The target is a bacterial phosphohydrolase of the protein tyrosine phosphatase (PTP) superfamily, in the DUF442 family.

Target sequence: MTTKDIFNFIQISDVISTSGQPTPFEFEVIADAGFQHVINLAMHDSDNALPEEGSYVAEAGMNYFHIPVPFDAPTIDHLQLFLKQMSILEGDKIWVHCALNHRISAFMQHYQRSVMHRTDDEIIPMVSSWEPSEVWQEFIKLDLKDD

Starting minibinder sequence: SKEELKKELLEIIKEMKEESEEVYTDDPEKFAEAFIEKAEKWEEKVKKLVETDDPEIKMLAEKVLNYIKSHKEIAHEPEAVFEMIDYLEELVQ

Modelled complex:
Amino acid sequence: MTTKDIFNFIQISDVISTSGQPTPFEFEVIADAGFQHVINLAMHDSDNALPEEGSYVAEAGMNYFHIPVPFDAPTIDHLQLFLKQMSILEGDKIWVHCALNHRISAFMQHYQRSVMHRTDDEIIPMVSSWEPSEVWQEFIKLDLKDD
Amino acid sequence: SKEELKKELLEIIKEMKEESEEVYTDDPEKFAEAFIEKAEKWEEKVKKLVETDDPEIKMLAEKVLNYIKSHKEIAHEPEAVFEMIDYLEELVQ
């Protein structure tokens, strides 16, 4: 079993990968691949959430960060907090997940464009099976001003 | 035994396939409602295997349980459900 087998896996760069919810054992797979940090954007009460996820991540030797983003209500504040967290961890291998890799896919559109400075041709696409709702289409278009 | 537990997990996956085929309809919302309703039973059966002492069976059962739960969120896309079931069957085989 490898990181590529984790639900809805997407590799963004050599040091950033995304997925849907990993299983408890899969955090060991993530750590064995050299990842140092796990950022979770799912709500604690989603159906496939793991109540003890922080313990699984810590037992695998990684750091755990949780920024809960309600699926129906992403905000610019959520995005700004996520970007700050990524900035603090820059240079390390980071695994970012939510329930289905829908929320993270949209957040990573912003990250790739604004932080990695990728052009439209370089941007790794969102999960192909996902058709974003109007709320998420608006979220993807948010203008990140320097304030 | 490991072989008996693996066979039990495969039987649950085959049950999922048969029952999903039985409720399949061109109305995606009706299919999703039927899938979600049946998933409760499948989850309960798989949870028993998650609690086993066998590390391989526990790992496989955790994967199956996670996929059932995640696909309730996208059950309005029946192809995703059937692709998931085919994947799980191959994974556990």
């Amino acid at each position: 079993m490898t990181t590529k087998d984790i639900f809805n896996f997407i590799q963004i760069s050599d040091v950033i990968s995304t997925s849907g919810q990993p299983t408890p054992f899969e955090f060991e797979v993530i750590a064995d691949a050299g990842f140092q940090h796990v950022i979770n954007l799912a709500m604690h009460d989603s159906d496939n959430a793991l109540p003890e996820e922080g313990s699984y991540v810590a037992e695998a030797g990684m750091n755990y960060f949780h920024i809960p983003v309600p699926f129906d209500a992403p905000t610019i504040d959520h995005l700004q907090l996520f970007l700050k967290q990524m900035s603090i961890l820059e240079g390390d291998k980071i695994w970012v997940h939510c329930a289905l890799n829908h929320r993270i896919s949209a957040f990573m559109q912003h990250y790739q464009r604004s932080v990695m400075h990728r052009t439209d041709d370089e941007i790794i696409p969102m999960v192909s099976s996902w058709e974003p709702s109007e709320v998420w289409q608006e979220f993807i278009k948010l203008d990140l001003k320097d304030d | 035994s490991k072989e008996e537990l693996k066979k039990e997990l495969l039987e649950i996956i085959k049950e999922m396939k048969e029952e999903s085929e039985e409720v399949y309809t061109d109305d995606p919302e009706k299919f999703a409602e039927a899938f979600i309703e049946k998933a409760e039973k499948w989850e309960e059966k798989v949870k028993k295997l998650v609690e086993t002492d066998d590390p391989e069976i526990k790992m496989l059962a955790e994967k199956v349980l996670n996929y059932i739960k995640s696909h309730k969120e996208i059950a309005h896309e029946p192809e995703a459900v059937f692709e998931m079931i085919d994947y799980l069957e191959e994974l556990v085989q």

All structures and changes in binding described here are computational predictions, and none was observed in an experiment.

## Round 1: N66H

Asn66, on helix 3 of the binder, hydrogen-bonded to the backbone of target Gln21 and rested against target Thr23. With N66H, the design was predicted to bind far more weakly than the starting sequence, which remained the current lead. The variant could not be placed reliably on the target. A backbone partner has little freedom to adjust, so the bulkier histidine ring probably could not reproduce the amide's hydrogen bond.

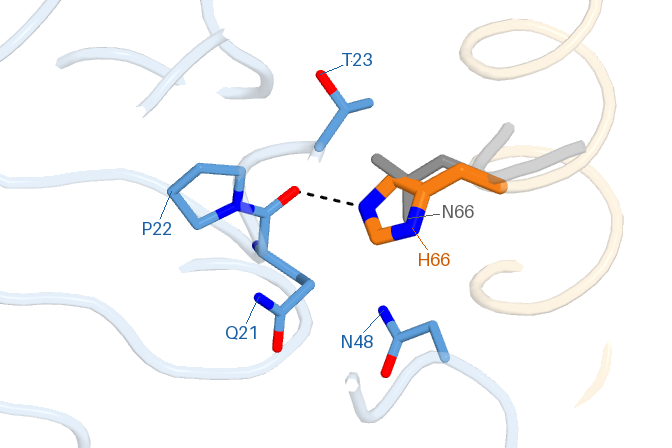
N66H is shown with target Gln21, Pro22, Thr23 and Asn48, with the old side chain in gray, the new one in orange and the target's residues in blue. Only one of the repeated predictions is pictured each time, with dashes for its possible hydrogen bonds; the text follows the consensus of the predictions, so the two can differ.

## Round 2: S70L

S70L enlarged a small helix 3 residue that lay against target Phe7. The variant scored far below the current lead and was dropped. No dependable bound structure emerged, and a likely explanation is that leucine needed more room than this spot offered.

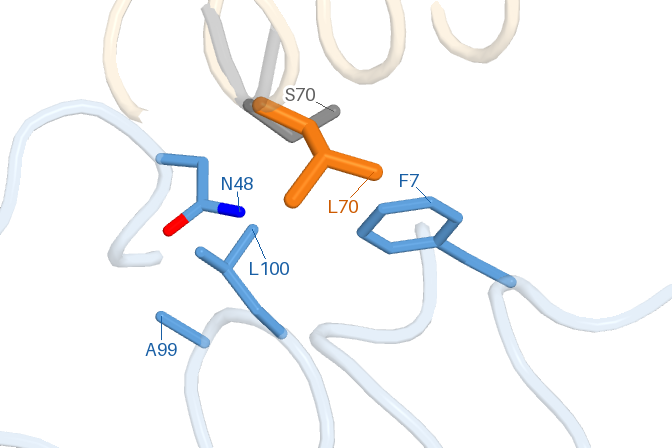
S70L is overlaid on the earlier design's pose, beside target Phe7, Asn48, Ala99 and Leu100.

## Round 3: E77L

Glu77, in a binder loop, only grazed target Ser129. Predicted affinity was essentially unchanged by E77L, and the substitution was not kept. Leucine made the same glancing contact, which suggests that the charge at this peripheral position mattered little.

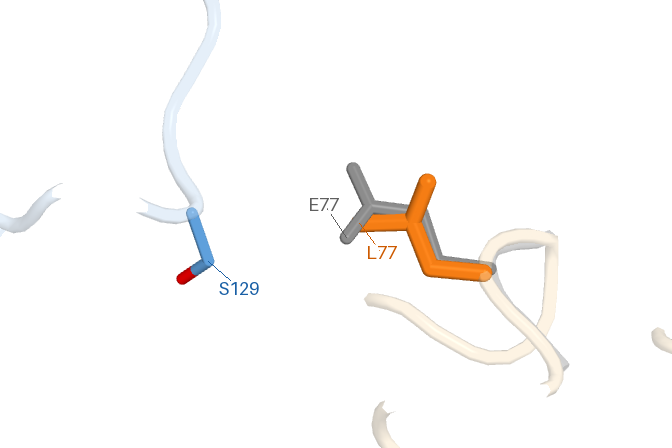
E77L is shown near target Ser129.

## Round 4: S20V

S20V altered a position on binder helix 1 that had no persistent contact with the target. Predicted affinity was higher, and the variant became the current lead. Val20 did not engage the target either, but binder Ser70 gained a hydrogen bond to target Asn48. Valine may have improved the binder's internal packing and so adjusted how helix 3 met the target.

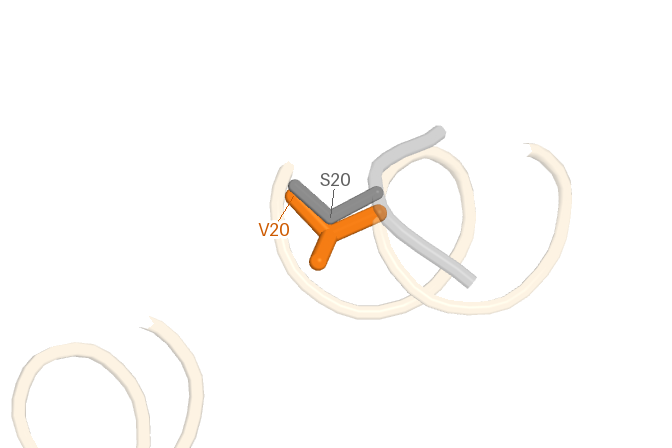
S20V is shown with no target residue close enough to draw.

## Round 5: Y24F

Binder Tyr24 sat in a loop and made no lasting contact with the target. Y24F, which removed its hydroxyl, scored above the current lead and was carried forward, giving S20V+Y24F. Phe24 also stayed off the interface, so the contacts do not explain the gain. The less polar ring might have settled better within the binder's own fold.

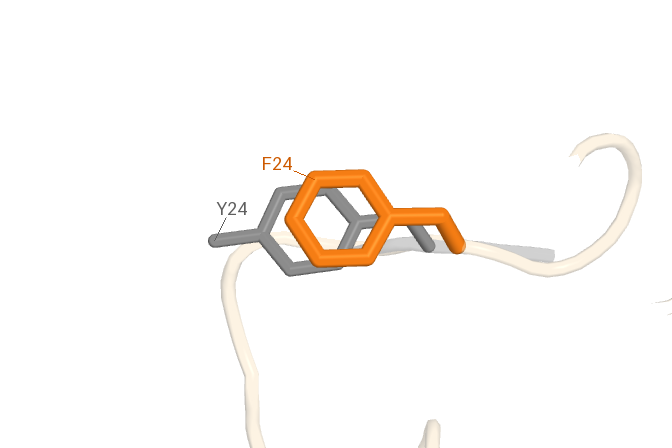
Y24F is seen in close-up, too far from the target for any of its residues to appear.

## Round 6: K63H

K63H replaced a helix 3 lysine that formed a salt bridge with target Glu26 and a hydrogen bond to the backbone of target Asp5. The substitution was expected to hurt binding severely and was set aside. The variant had no convincing bound arrangement. Histidine is shorter than lysine and mostly uncharged at neutral pH, so it plausibly served neither partner well.

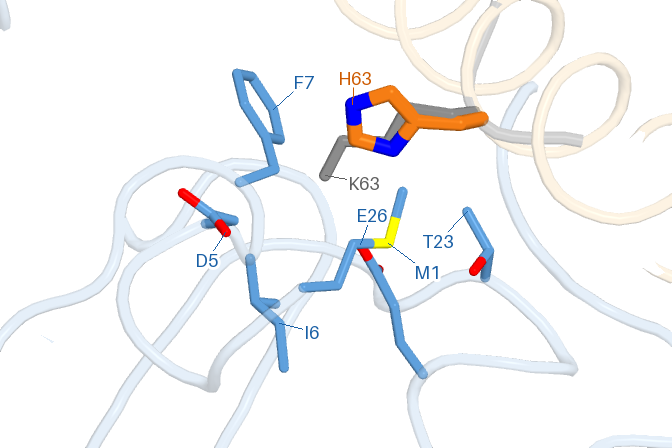
K63H is laid onto the earlier design's pose, among target Met1, Asp5, Ile6, Phe7, Thr23 and Glu26.

## Round 7: S70L

S70L was tried on the S20V+Y24F background, where binder Ser70 both touched target Phe7 and hydrogen-bonded to target Asn48. Predicted affinity was far lower than that of the current lead, and serine stayed. As before, the complex could not be modelled with confidence. Leucine cannot make the side-chain hydrogen bond, but it had also fared badly before that bond appeared, which points to bulk as the likely shared cause.

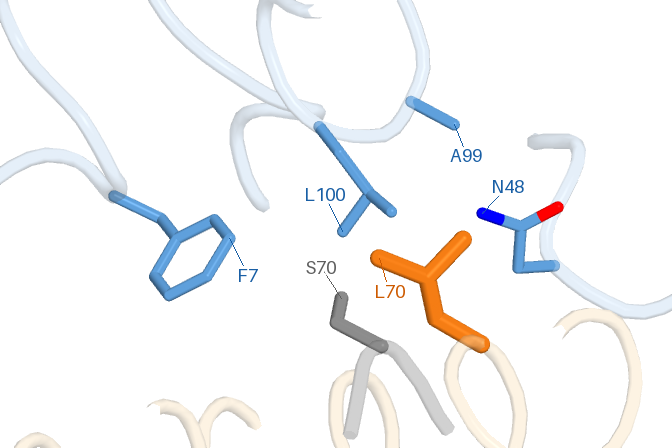
S70L is shown with target Phe7, Asn48, Ala99 and Leu100.

## Round 8: K63R

K63R put arginine in place of the binder lysine that linked target Glu26 and the Asp5 backbone. This variant was predicted to bind more weakly than the current lead and was not adopted.

Arg63 kept the salt bridge and lay against target Asp5, but no longer hydrogen-bonded to its backbone. Elsewhere, binder Lys72 gained packing against target Asp47, while binder Ser70 lost its bond to target Asn48. The positive charge seems to have preserved the binding mode, with the broad guanidinium group fitting less well than lysine's compact amine.

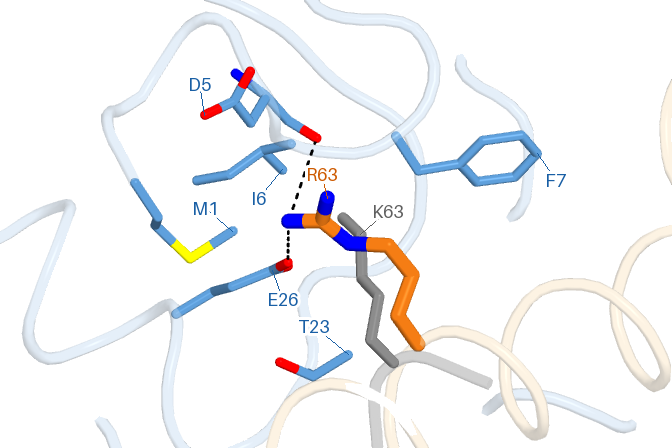
K63R is shown among target Met1, Asp5, Ile6, Phe7, Thr23 and Glu26.

## Round 9: I74N

Ile74, on binder helix 3, made only faint contact with target Leu100 and His102. I74N scored far below the current lead and was discarded. It yielded no trustworthy placement on the target, a larger effect than such light contacts would explain. Isoleucine may have supported the binder's own packing, and asparagine is both polar and less suited to a helix.

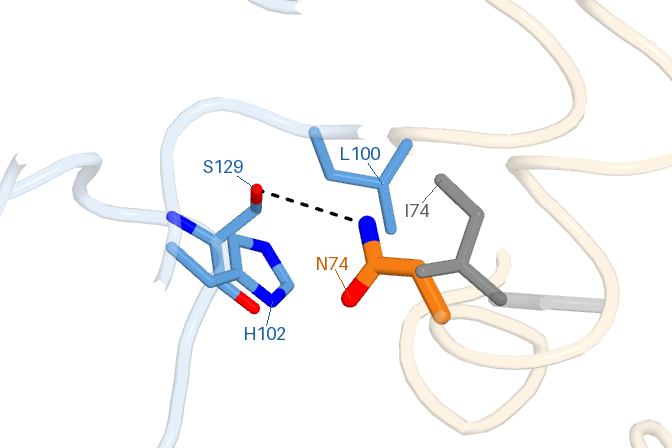
I74N is shown near target Leu100, His102 and Ser129.

## Round 10: Y67W

Y67W enlarged an aromatic side chain on binder helix 3 that leaned on target Phe7. The variant scored about level with the current lead, so tyrosine was retained. Trp67 met the same phenylalanine and found no new partner. Either ring apparently supplied the nonpolar surface this contact needed.

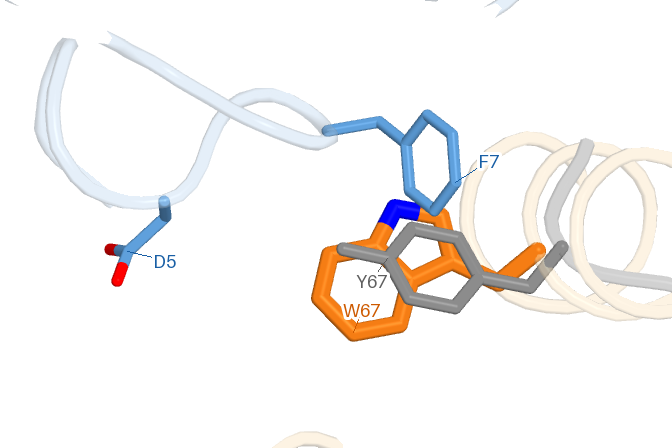
Y67W is shown beside target Asp5 and Phe7.

## Round 11: H71Y

One helical turn further along, binder His71 also rested on target Phe7. H71Y was expected to make little difference to binding and was not carried forward. Tyr71 maintained the contact, and binder Ile74 now packed against target Leu100. The position seemed to accept a larger ring, although the extra packing brought no clear predicted benefit.

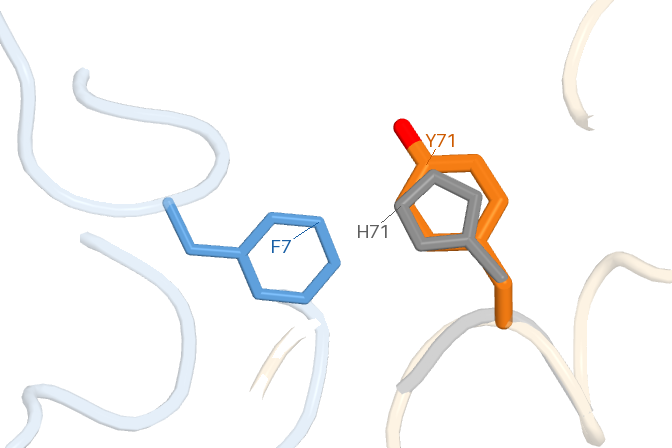
H71Y is shown next to target Phe7.

## Round 12: K63Y

K63Y placed an aromatic ring where binder Lys63 had reached target Glu26 and the backbone of Asp5. Predicted affinity was much lower, and the current lead stood. How the variant would sit on the target was left uncertain. Tyrosine can donate a hydrogen bond, but its rigid, neutral side chain cannot form a salt bridge and probably suited this acidic patch poorly.

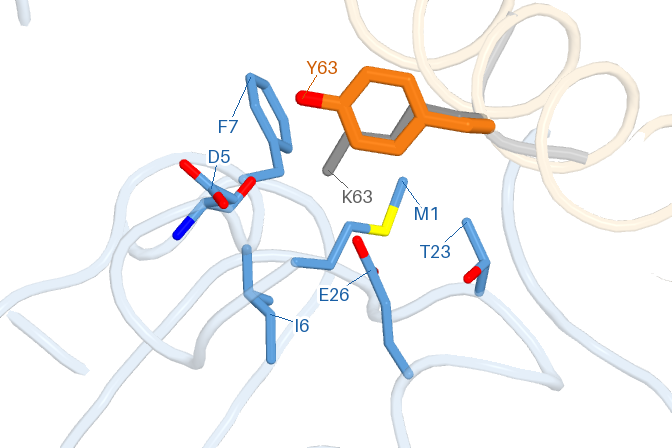
K63Y is superimposed on the earlier design's pose, with target Met1, Asp5, Ile6, Phe7, Thr23 and Glu26.

## Round 13: K63M

K63M exchanged the same lysine, the partner of target Asp5 and Glu26, for a flexible, uncharged side chain of similar size. The design was predicted to bind far more weakly and was not kept. It gave no reliable complex. Because methionine roughly preserves lysine's shape, this was the clearest sign that the position depended on the charged tip.

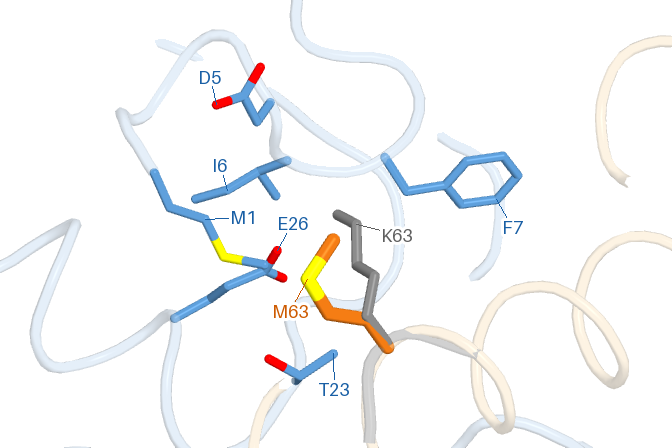
K63M is laid over the earlier design's pose, with target Met1, Asp5, Ile6, Phe7, Thr23 and Glu26.

## Round 14: E77M

E77M changed the binder loop glutamate that brushed target Ser129. It scored below the current lead, so Glu77 remained. Met77 touched the serine just as lightly, leaving the decline unexplained by contacts. Loss of charge alone is an unlikely cause, since leucine had been tolerated here, albeit on the starting background.

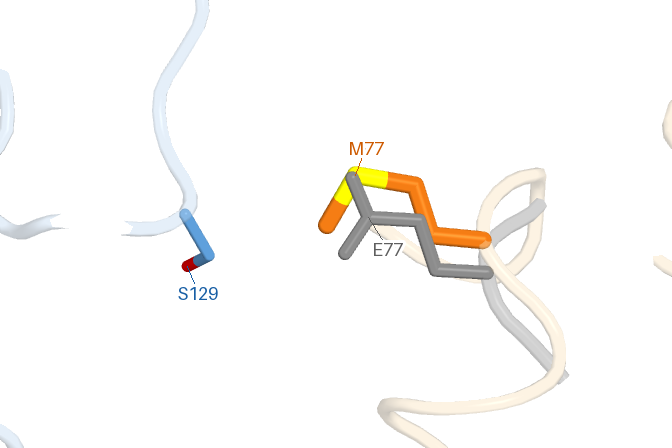
E77M is shown near target Ser129.

## Round 15: M59K

Met59, on binder helix 3, nestled against target Met1 and Phe25. M59K was expected to hurt binding, and methionine was kept. Lys59 still met Phe25 but lost contact with Met1. Its hydrocarbon stem could probably replace part of the packing, while its charged end was a poor match for these nonpolar neighbours.

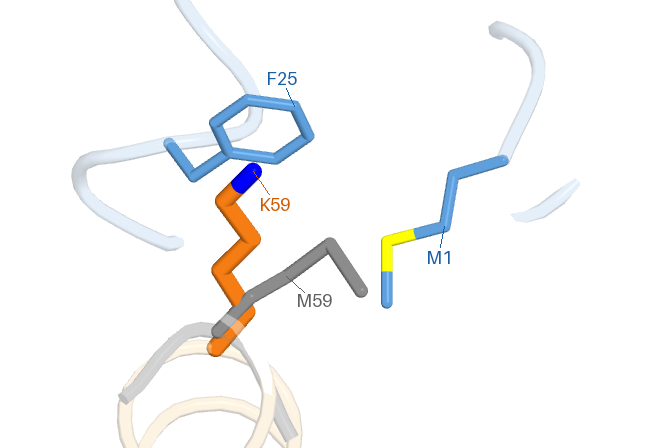
M59K is shown with target Met1 and Phe25.

## Round 16: E73M

E73M replaced a helix 3 glutamate that lay against target Leu100. The variant was predicted to bind more tightly and became the current lead.

Met73 kept that contact and extended across target Asp47, Asn48 and Ala99. Binder Glu43 no longer sat close to the like-charged target Asp47, although binder Lys69 lost its salt bridge to that aspartate. Broader packing and less negative charge near Asp47 probably outweighed the lost ion pair.

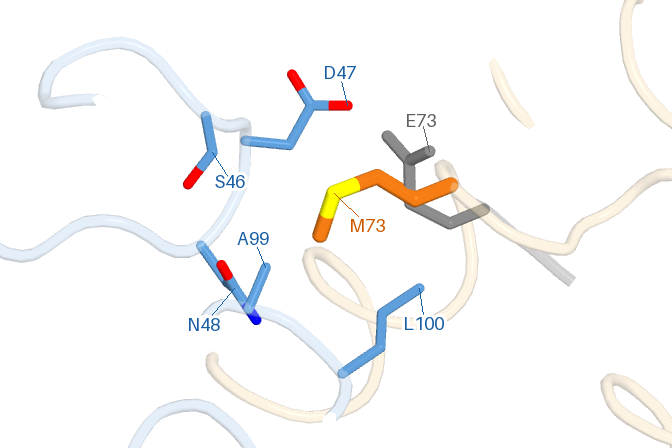
E73M is shown with target Ser46, Asp47, Asn48, Ala99 and Leu100.

## The resulting design

The best design overall was S20V+Y24F+E73M. It scored far above the starting minibinder, and its interface was modelled with confidence.

Final sequence: SKEELKKELLEIIKEMKEEVEEVFTDDPEKFAEAFIEKAEKWEEKVKKLVETDDPEIKMLAEKVLNYIKSHKMIAHEPEAVFEMIDYLEELVQ

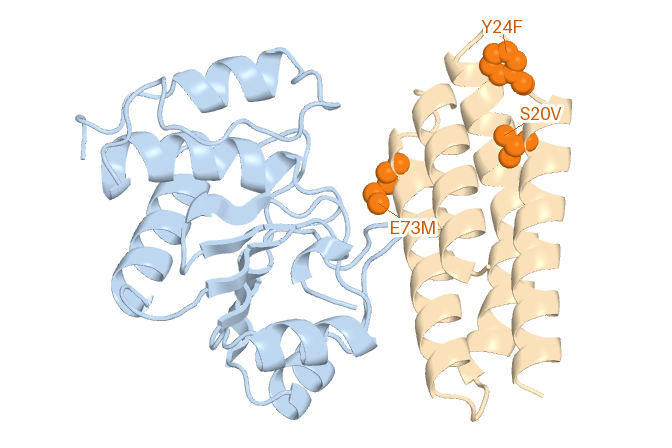
The whole final complex is shown with the target in pale blue, the binder in pale orange and the side chains of S20V+Y24F+E73M as orange spheres.

## What this target wants from a binder

The predictions favored an interface carried by binder helix 3, with closely fitted polar residues at its centre. Position 63 did best as lysine, which reached both target Glu26 and the Asp5 backbone. Arginine lowered predicted affinity, and histidine, tyrosine and methionine lowered it greatly. Asparagine was favored at binder position 66, bonded to the backbone of target Gln21, and a small serine at 70, beside target Phe7 and Asn48, though each was compared with only one alternative.

Around that centre, the predictions favored nonpolar packing: binder Met59 against target Met1 and Phe25, and binder Met73 across target Asp47, Asn48, Ala99 and Leu100. Rings at binder positions 67 and 71 covered target Phe7, where larger ones were tolerated without clear gain. Binder Glu62, against target Thr23, Pro24 and the Phe25 backbone, and binder Lys69, against target Asp47 and Asn48, completed the final interface but were never varied.

Away from the main contacts, the predictions preferred the hydrophobic binder residues Val20, Phe24 and Ile74 to their more polar alternatives, possibly because they supported the fold. Nonpolar replacements for binder Glu77 offered no advantage. The changes to avoid in the binder, on these predictions, were replacing Lys63, adding bulk at 66 or 70, placing a charge at 59, restoring the acid at 73 and making 74 polar.